Nanobody variants against a putative nickel-responsive regulator

A methionine on one of the target's helices lies at the centre of this site, with further helical surface on one side and a strand on the other. The target is a putative nickel-responsive regulator from Candidatus Woesearchaeota, possibly just one domain of it, and the binder is a 122-residue nanobody. All structures and shifts in binding described here are predictions, not measurements.

Target: MEKITRKSIAFGKKELPQFDRMIAKRGYKNRSEAVRDLVRDSLVKEKTEDPKSKMMATLTIVYNHHDHDVQHNLTHIQHHHPGLIISAMHTHMNKDDCMEVIVLRGKVRDIKSLGEMMIAAKGVRHGKLVLTGN

Starting nanobody: QVQLVESGGGVVQAGGSLRLSCAASGSNFRDKSMAWYRQAPGNVRRLVAAISSSPLITNYEDSVRGRFTISRDNAENTVSLQMNSLKPEDTAIYYCNVLRPEYSRDVSGSSWGQGTQVTVSS

Predicted complex (target, then binder):
Amino acid sequence: MEKITRKSIAFGKKELPQFDRMIAKRGYKNRSEAVRDLVRDSLVKEKTEDPKSKMMATLTIVYNHHDHDVQHNLTHIQHHHPGLIISAMHTHMNKDDCMEVIVLRGKVRDIKSLGEMMIAAKGVRHGKLVLTGN
Amino acid sequence: QVQLVESGGGVVQAGGSLRLSCAASGSNFRDKSMAWYRQAPGNVRRLVAAISSSPLITNYEDSVRGRFTISRDNAENTVSLQMNSLKPEDTAIYYCNVLRPEYSRDVSGSSWGQGTQVTVSS
């Protein structure tokens, strides 16, 4: 933390006790710590809505490894969009299924496009894209 | 907020070809992954092919792989589906739409255009 500024925040009378119970349950030391985390989370969310912002992400997919679309798409991206895929971890779950965890870095637009297309690929049972700051 | 108009359907003999077109209007076409879906009589609408903008990725259902080609023109805001070696089982209403972030084979409850009928006779 480089520098902080102090300001007052007004709460609704009915909302404040609910907020205090929530932040105590979550283990926050005080209201300021909790509010800073909420603000930080909101700013990250705002950044994920700007297609030109640069971010990092994880894409987790579970898929049938007998379908070749997932590996073909990953190889294609590594050749034609270098730098978008940082790393990938491949794990066999059972005889038919694999889990792949793919670390991505780049523009939000590119990350979301890759995530959408991979999740929609033949043989993918489900997947989740999680965007975060860089 | 993308509005979509499908065209290019028709009646064709088995083994023939058709080219479907989807004109998009509204904002952010370049940022969207696009897809063609089809709905055969008595069935749900299912994904046929999908294309992203950047990075460029194409996906195809197995039954159309090698026969159908999806493409896009970001300058003209269009998505096309070239359909070759058509079979009677390709008979359906074809729709284009934005690819959903939570992919599903059954995409009910979405805003859809009128579609374009493709009929393949024996």

Numbering is sequential along each chain and follows no antibody scheme. The methionine is the target's Met117, surrounded at the start by the binder's Ala50, Ser52, Ile57 and Asn59 in CDR2 and Leu99 in CDR3. A script chooses the changes, all in the binder, and each variant is built from and compared with the best design so far, called the parent.

1. D31S in CDR1, with I51L and P55L in CDR2, comes out level in the prediction, so the parent stays. Ser31 gives up the aspartate's salt bridge to the target's Arg109, while position 51 remains marginal. Leu55 keeps the proline's contacts with the target's Ile77, His81, Leu84 and Asp110, and adds Leu114 and backbone hydrogen bonds to His76 and His81. Loss and gain may cancel.

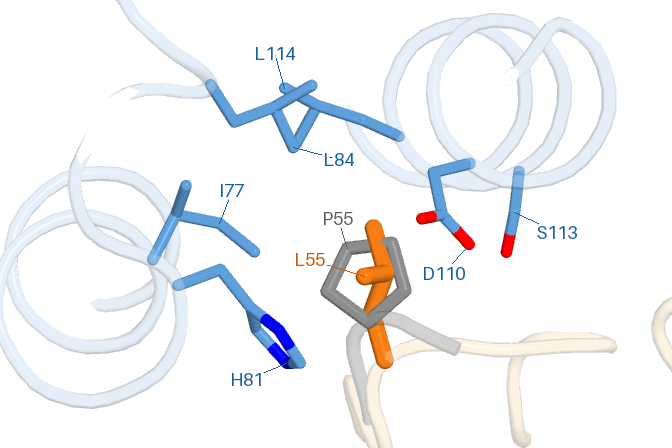
P55L beside the target's Ile77, His81, Leu84 and Leu114, with the old side chain gray, the new one orange and target residues blue. Here and below, any dashes link polar atoms that lie close in one sampled model; a bond that most other predictions lack is treated as absent in the text.

2. The predicted effect of I57W in CDR2 is neutral, and it is not kept. The larger ring still touches the target's Ile77 and Met117 but trades Leu114 for Asn73 and His76. The binder's nearby Asn59 loses its hydrogen bonds to Asn73 and the Met117 backbone, which may offset the new contacts.

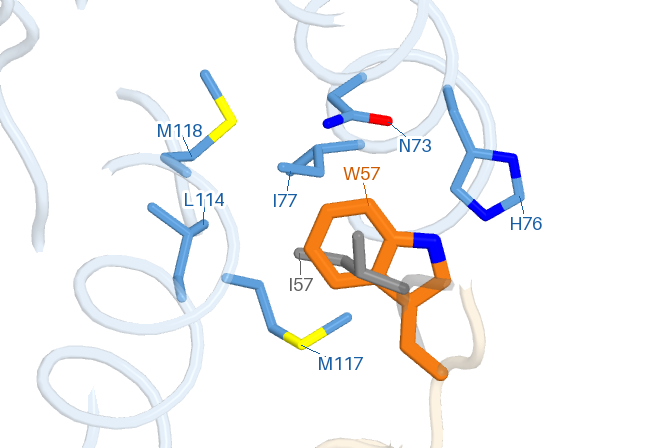
I57W among the target's Asn73, His76, Ile77 and Met117.

3. S33L in CDR1, with L99V and P101V in CDR3, is expected to reduce affinity sharply and is dropped. No reliable complex emerges, so the new contacts are unknown. In the parent, Ser33 hydrogen-bonds to the target's Glu116, Leu99 rests against Glu116, Met117 and Ala120, and Pro101 only grazes Glu116. A leucine side chain cannot replace that hydrogen bond, and valine has less reach than leucine.

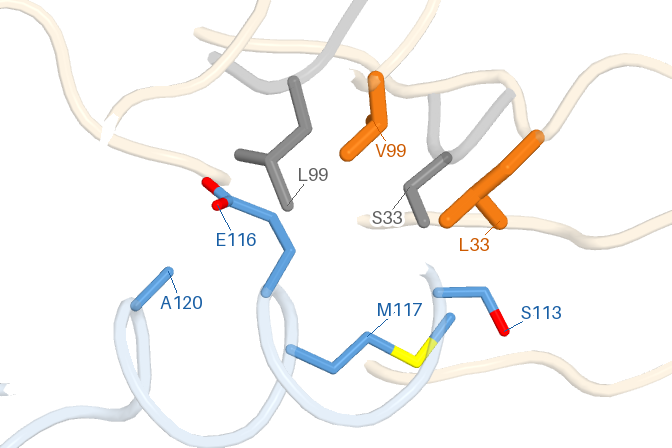
S33L and L99V near the target's Glu116, Met117 and Ala120.

4. A50Y and S52Y in CDR2, with Y103V in CDR3, come out far behind in the prediction and are discarded. The model cannot place this variant with any certainty. The parent's small Ala50 and Ser52 lie directly against the target's Met117, whereas Tyr103 only brushes Ile119. Crowding of the methionine by the new rings is a plausible but unproven cause.

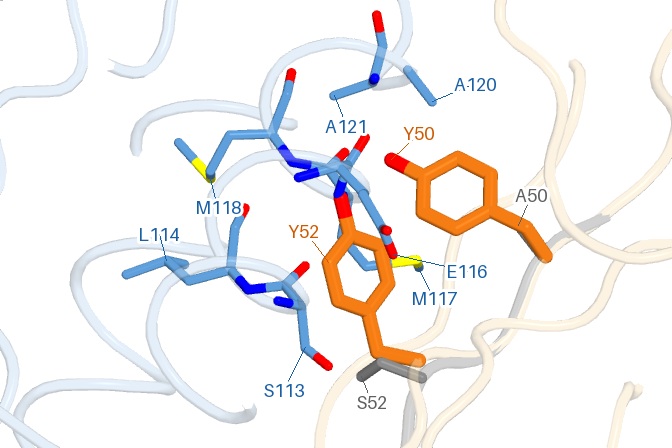
A50Y and S52Y around the target's Met117, with Ser113 and Ala121.

5. P101L in CDR3 is expected to enhance affinity, and this variant becomes the parent. Where proline hardly reaches the target's Glu116, leucine settles against Glu116, Ile119 and Ala120. Covering this partly nonpolar helical surface probably helps, and removing proline also frees the loop backbone.

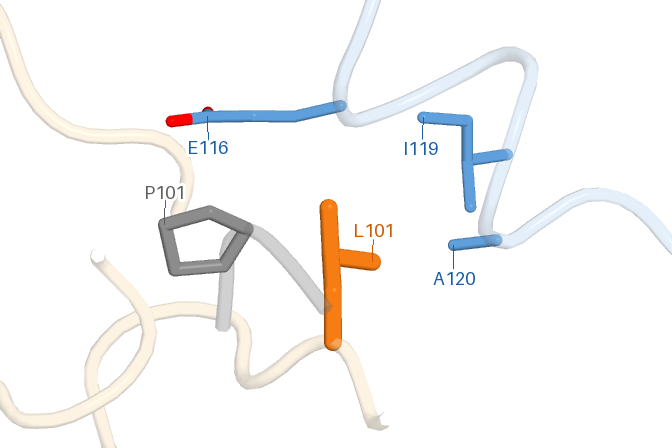
P101L against the target's Glu116, Ile119 and Ala120.

6. For D31N in CDR1, with L99M and Y103S in CDR3, the predicted effect is strongly negative, and the parent stands. Asn31 turns the salt bridge with the target's Arg109 into a plain hydrogen bond. Met99 only skims Glu116 and Ala120, where leucine sat firmly, and Ser103 loses the tyrosine's light touch on the target strand from Arg125 to Gly127. Any of these could contribute.

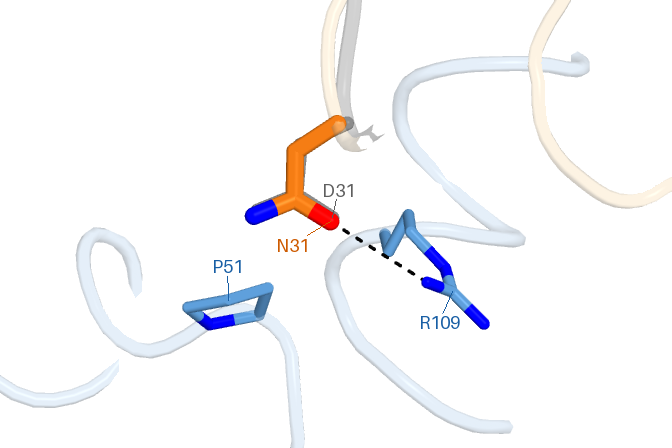
D31N next to the target's Pro51 and Arg109.

7. P55L, now alone, comes out ahead in the prediction and joins P101L in the parent. Leucine extends the proline's contacts to the target's Ser113 and Leu114, apparently filling the pocket by Ile77 and Leu84 more fully, and its backbone hydrogen-bonds to His76 and His81. This suggests that D31S or I51L masked a benefit in variant 1, although the parent has changed since then.

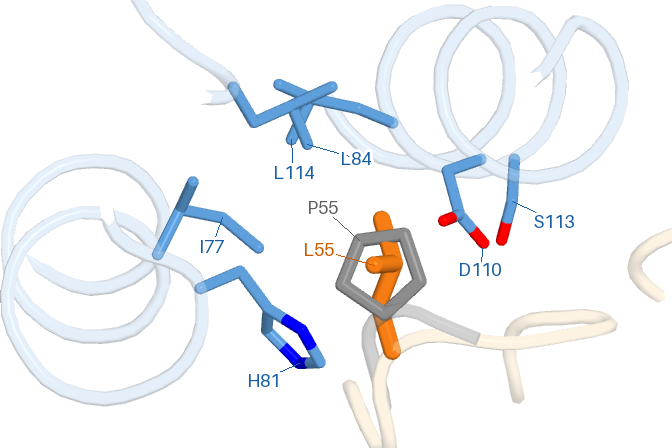
P55L among the target's Ile77, His81, Leu84, Ser113 and Leu114.

8. S54Y in CDR2 is expected to reduce affinity greatly and is set aside. Tyrosine keeps the serine's contact with the target's Arg109 and its backbone hydrogen bond to Ser113, but loses the hydrogen bond to Asp110. The binder's Ser33 and Ser53 also lose backbone hydrogen bonds. A short side chain seems necessary to position the hydroxyl without unsettling the neighbours.

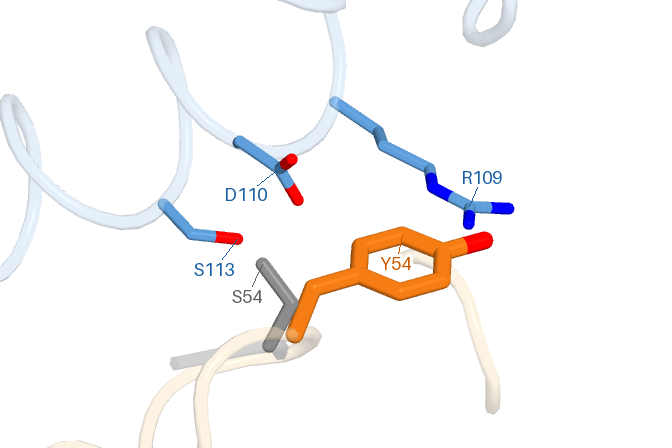
S54Y beside the target's Arg109, Asp110 and Ser113.

9. The predicted effect of I57L and T58I in CDR2, with Y103T in CDR3, is positive, and all three are carried forward. Leu57 stays on the target's Met117 while exchanging Ile77 for Asn73 and His76, and position 58 remains peripheral. Thr103 retains the backbone pairing that Tyr103 has by now formed with the target's Gly127, and adds a side-chain hydrogen bond to that backbone. The binder's Glu102 gains a salt bridge to the target's Lys128. A closer fit along the strand is plausible, but no single change can take the credit.

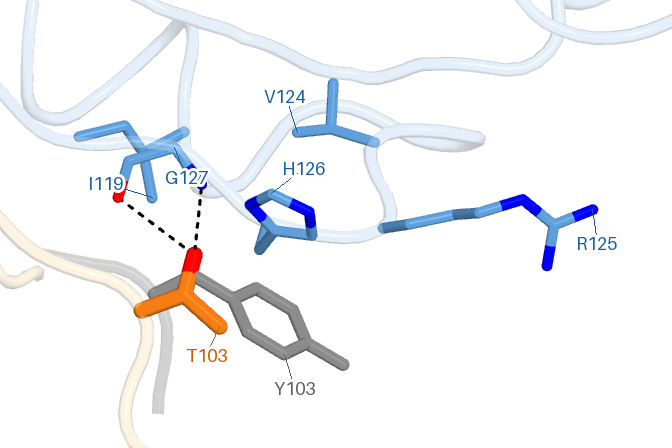
Y103T alongside the target's Arg125, His126 and Gly127.

10. S52G and L57V in CDR2, with L101F in CDR3, fall far behind in the prediction, leaving the parent in place. Gly52 has little hold on the target's Met117, and Val57 retreats from Asn73 and His76 to Ile77. In the current parent, Leu101 lies against the target's Lys112, Gly115, Glu116 and Leu129 and pairs with the Leu129 backbone. Phe101 contacts only Glu116 and Ile119, so both loops appear to loosen.

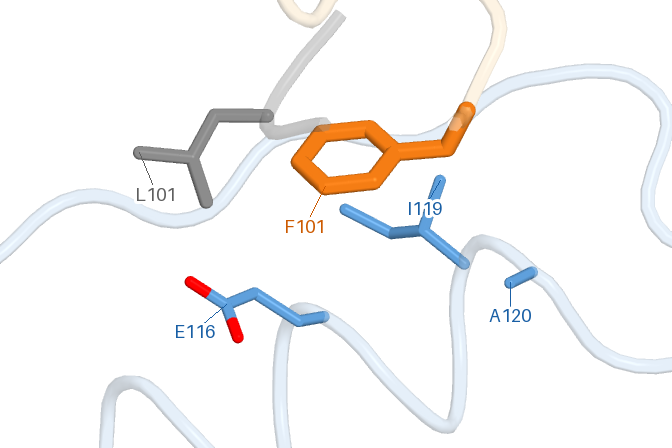
L101F near the target's Glu116, Ile119 and Ala120.

11. S33D, L55V and E102L, one in each CDR, have a large negative predicted effect and are not adopted. Asp33 turns from the target's Glu116 to Ser113, perhaps repelled by the like charge. The shorter Val55 loses His81, Leu84 and Leu114. Leu102 finds broad contact with the helix around Glu116 but forfeits the salt bridge to Lys128.

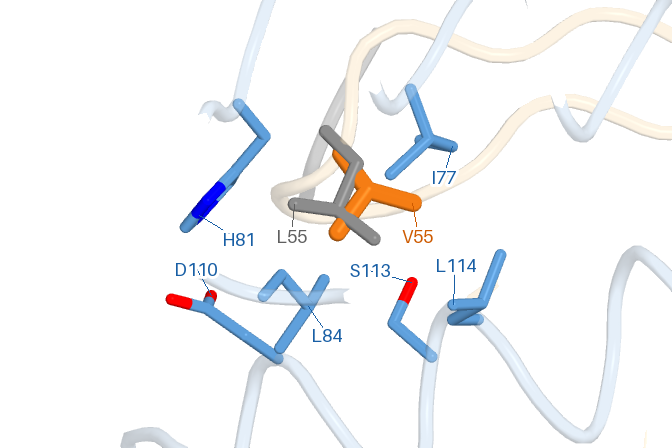
L55V among the target's Ile77, His81, Leu84 and Leu114.

12. D31E in CDR1, N59E in CDR2 and L99H in CDR3 are together expected to reduce affinity severely, and none is retained. With no dependable model of the complex, only the parent offers clues. Its Asp31 pairs with the target's Arg109, Asn59 hydrogen-bonds to Asn73 beside Asp69, and Leu99 covers Met117 and Ala120. Glu59 might be repelled by Asp69, and a polar histidine might suit the leucine's site poorly.

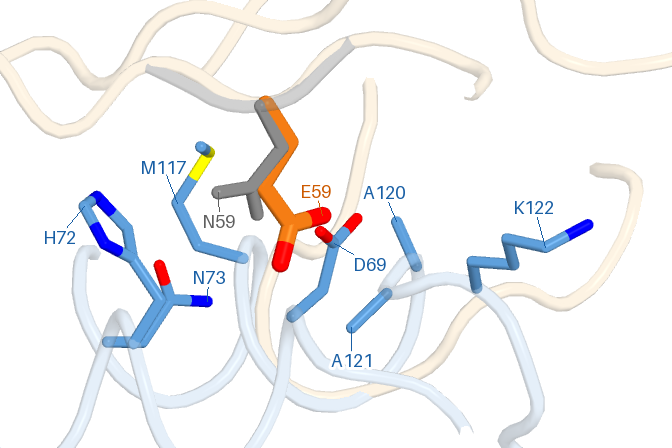
N59E near the target's Asp69, Asn73 and Met117.

13. R100S in CDR3 leaves predicted affinity about the same, and the parent keeps its arginine. Both side chains make only glancing contact with the target's Glu116 and Ile119. The arginine forms no salt bridge with that glutamate, which may be why its charge is not missed.

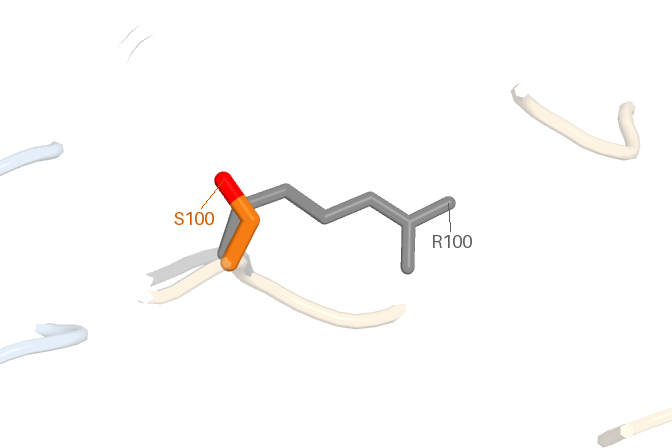
R100S, with no target residue close enough to be drawn.

14. With L101I in CDR3 the predicted effect is negative, so leucine stays. Isoleucine touches the target's Glu116 and Ile119 but loses Lys112, Gly115 and Leu129, along with the backbone pairing. The two side chains are equal in size and similarly nonpolar, which points to shape: branching next to the backbone may hinder the parent's loop conformation.

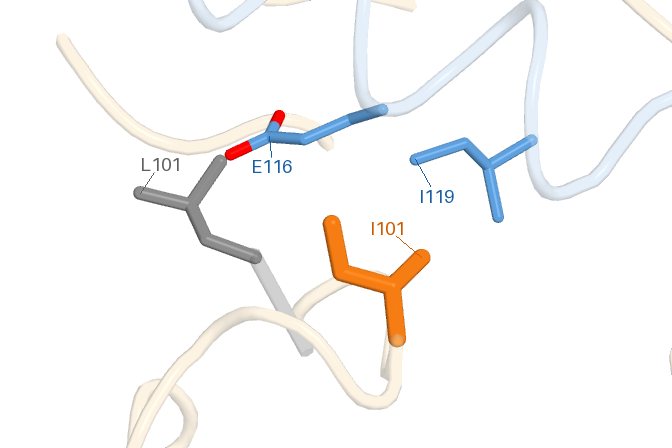
L101I beside the target's Glu116 and Ile119.

15. S33A in CDR1 comes out behind in the prediction and is passed over. Alanine preserves the close contact and backbone hydrogen bond with the target's Glu116, but lacks the serine's side-chain hydrogen bond. This small deletion suggests that the hydroxyl itself is useful.

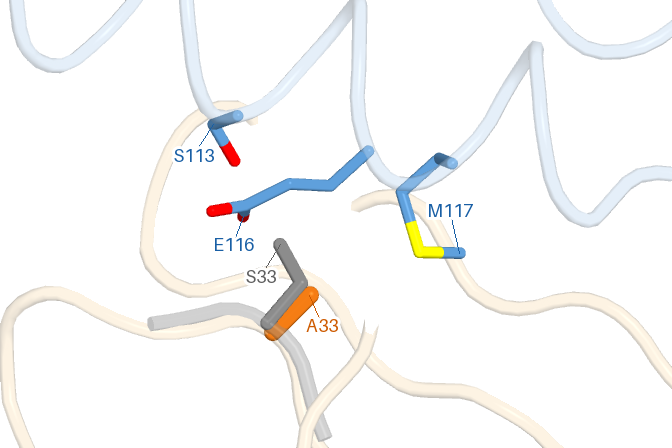
S33A next to the target's Ser113, Glu116 and Met117.

16. L55K in CDR2 is expected to reduce affinity, and the parent is unchanged. Lysine makes no lasting contact with the target, vacating the pocket at Ile77, Leu84 and Leu114, and the binder's Ser54 loses its hydrogen bond to Asp110. Even with that acidic target residue nearby, burying a charge here is probably too costly.

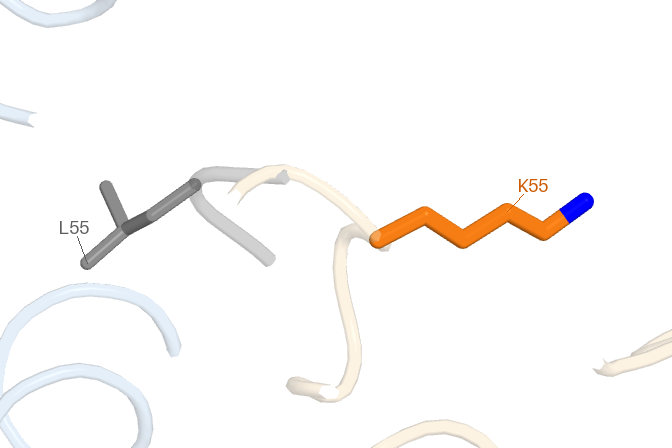
L55K, with no target residue near enough to be shown.

17. L55Y in CDR2 lands far behind in the prediction and is not taken up. Tyrosine holds none of the leucine's contacts steadily, and the binder's distant Leu101 loses its backbone pairing with the target's Leu129. The rigid ring may be too large for the pocket, disturbing the wider interface.

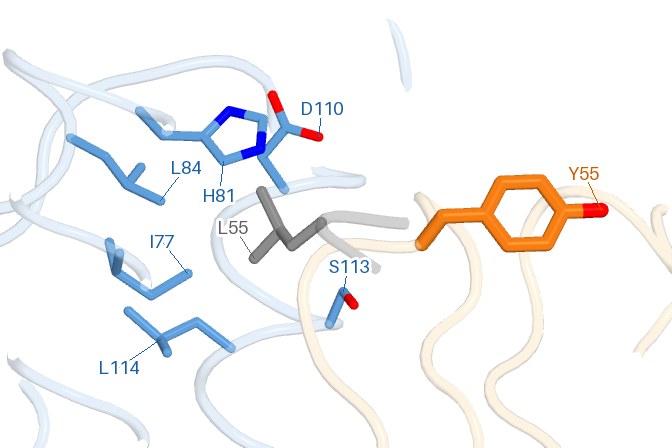
L55Y with the target's Ile77, His81, Leu84 and Leu114.

18. The predicted effect of L101E in CDR3 is negative, and leucine is retained. Glutamate leaves the leucine's site and merely grazes the target's Ile119, while the binder's Glu102 loses its salt bridge to Lys128. An acidic side chain is likely a poor match for a partly nonpolar surface beside the target's Glu116.

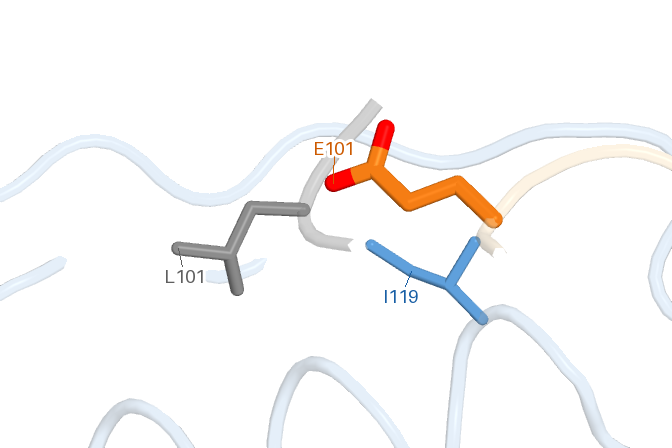
L101E near the target's Ile119.

The best design overall is variant 9, carrying P55L, I57L, T58I, P101L and Y103T. It comes out far ahead of the start in the prediction, with a confidently modelled interface.

Final nanobody: QVQLVESGGGVVQAGGSLRLSCAASGSNFRDKSMAWYRQAPGNVRRLVAAISSSLLLINYEDSVRGRFTISRDNAENTVSLQMNSLKPEDTAIYYCNVLRLETSRDVSGSSWGQGTQVTVSS

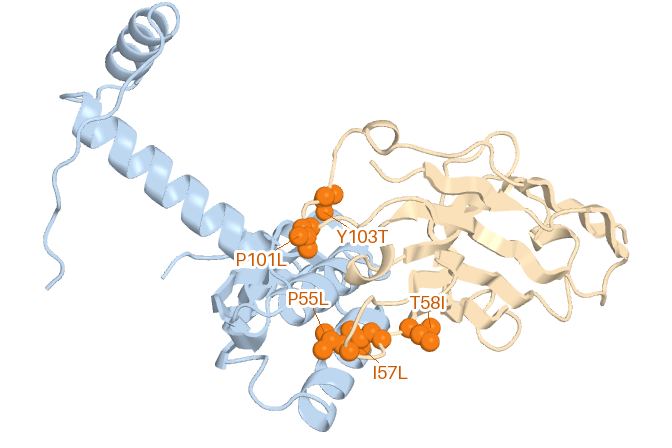
The final complex, with the target pale blue, the binder pale orange and side chains that differ from the start as orange spheres.

The predictions favor leucine at two binder positions. Leu55 fills the pocket around the target's Ile77, His81, Leu84 and Leu114, where proline, lysine and tyrosine do less well. Leu101 lies between the target's Glu116 and Leu129, outperforming proline, isoleucine and glutamate. They also favor serine at binder positions 33 and 54, hydrogen-bonding to the target's Glu116 and Asp110.

Other preferences are less certain because they rest on combined changes. Around the target's Met117, the favored design has small Ala50 and Ser52, nonpolar Leu57 and Leu99, and neutral Asn59. The binder's Asp31 and Glu102 pair with the target's Arg109 and Lys128, and its Thr103 hydrogen-bonds to the target strand at Gly127. Binder position 100 appears tolerant, and position 57 shows room for a larger side chain. The predictions argue against tyrosine at binder positions 54 and 55, charge in either leucine site and, more tentatively, bulky rings at 50 and 52.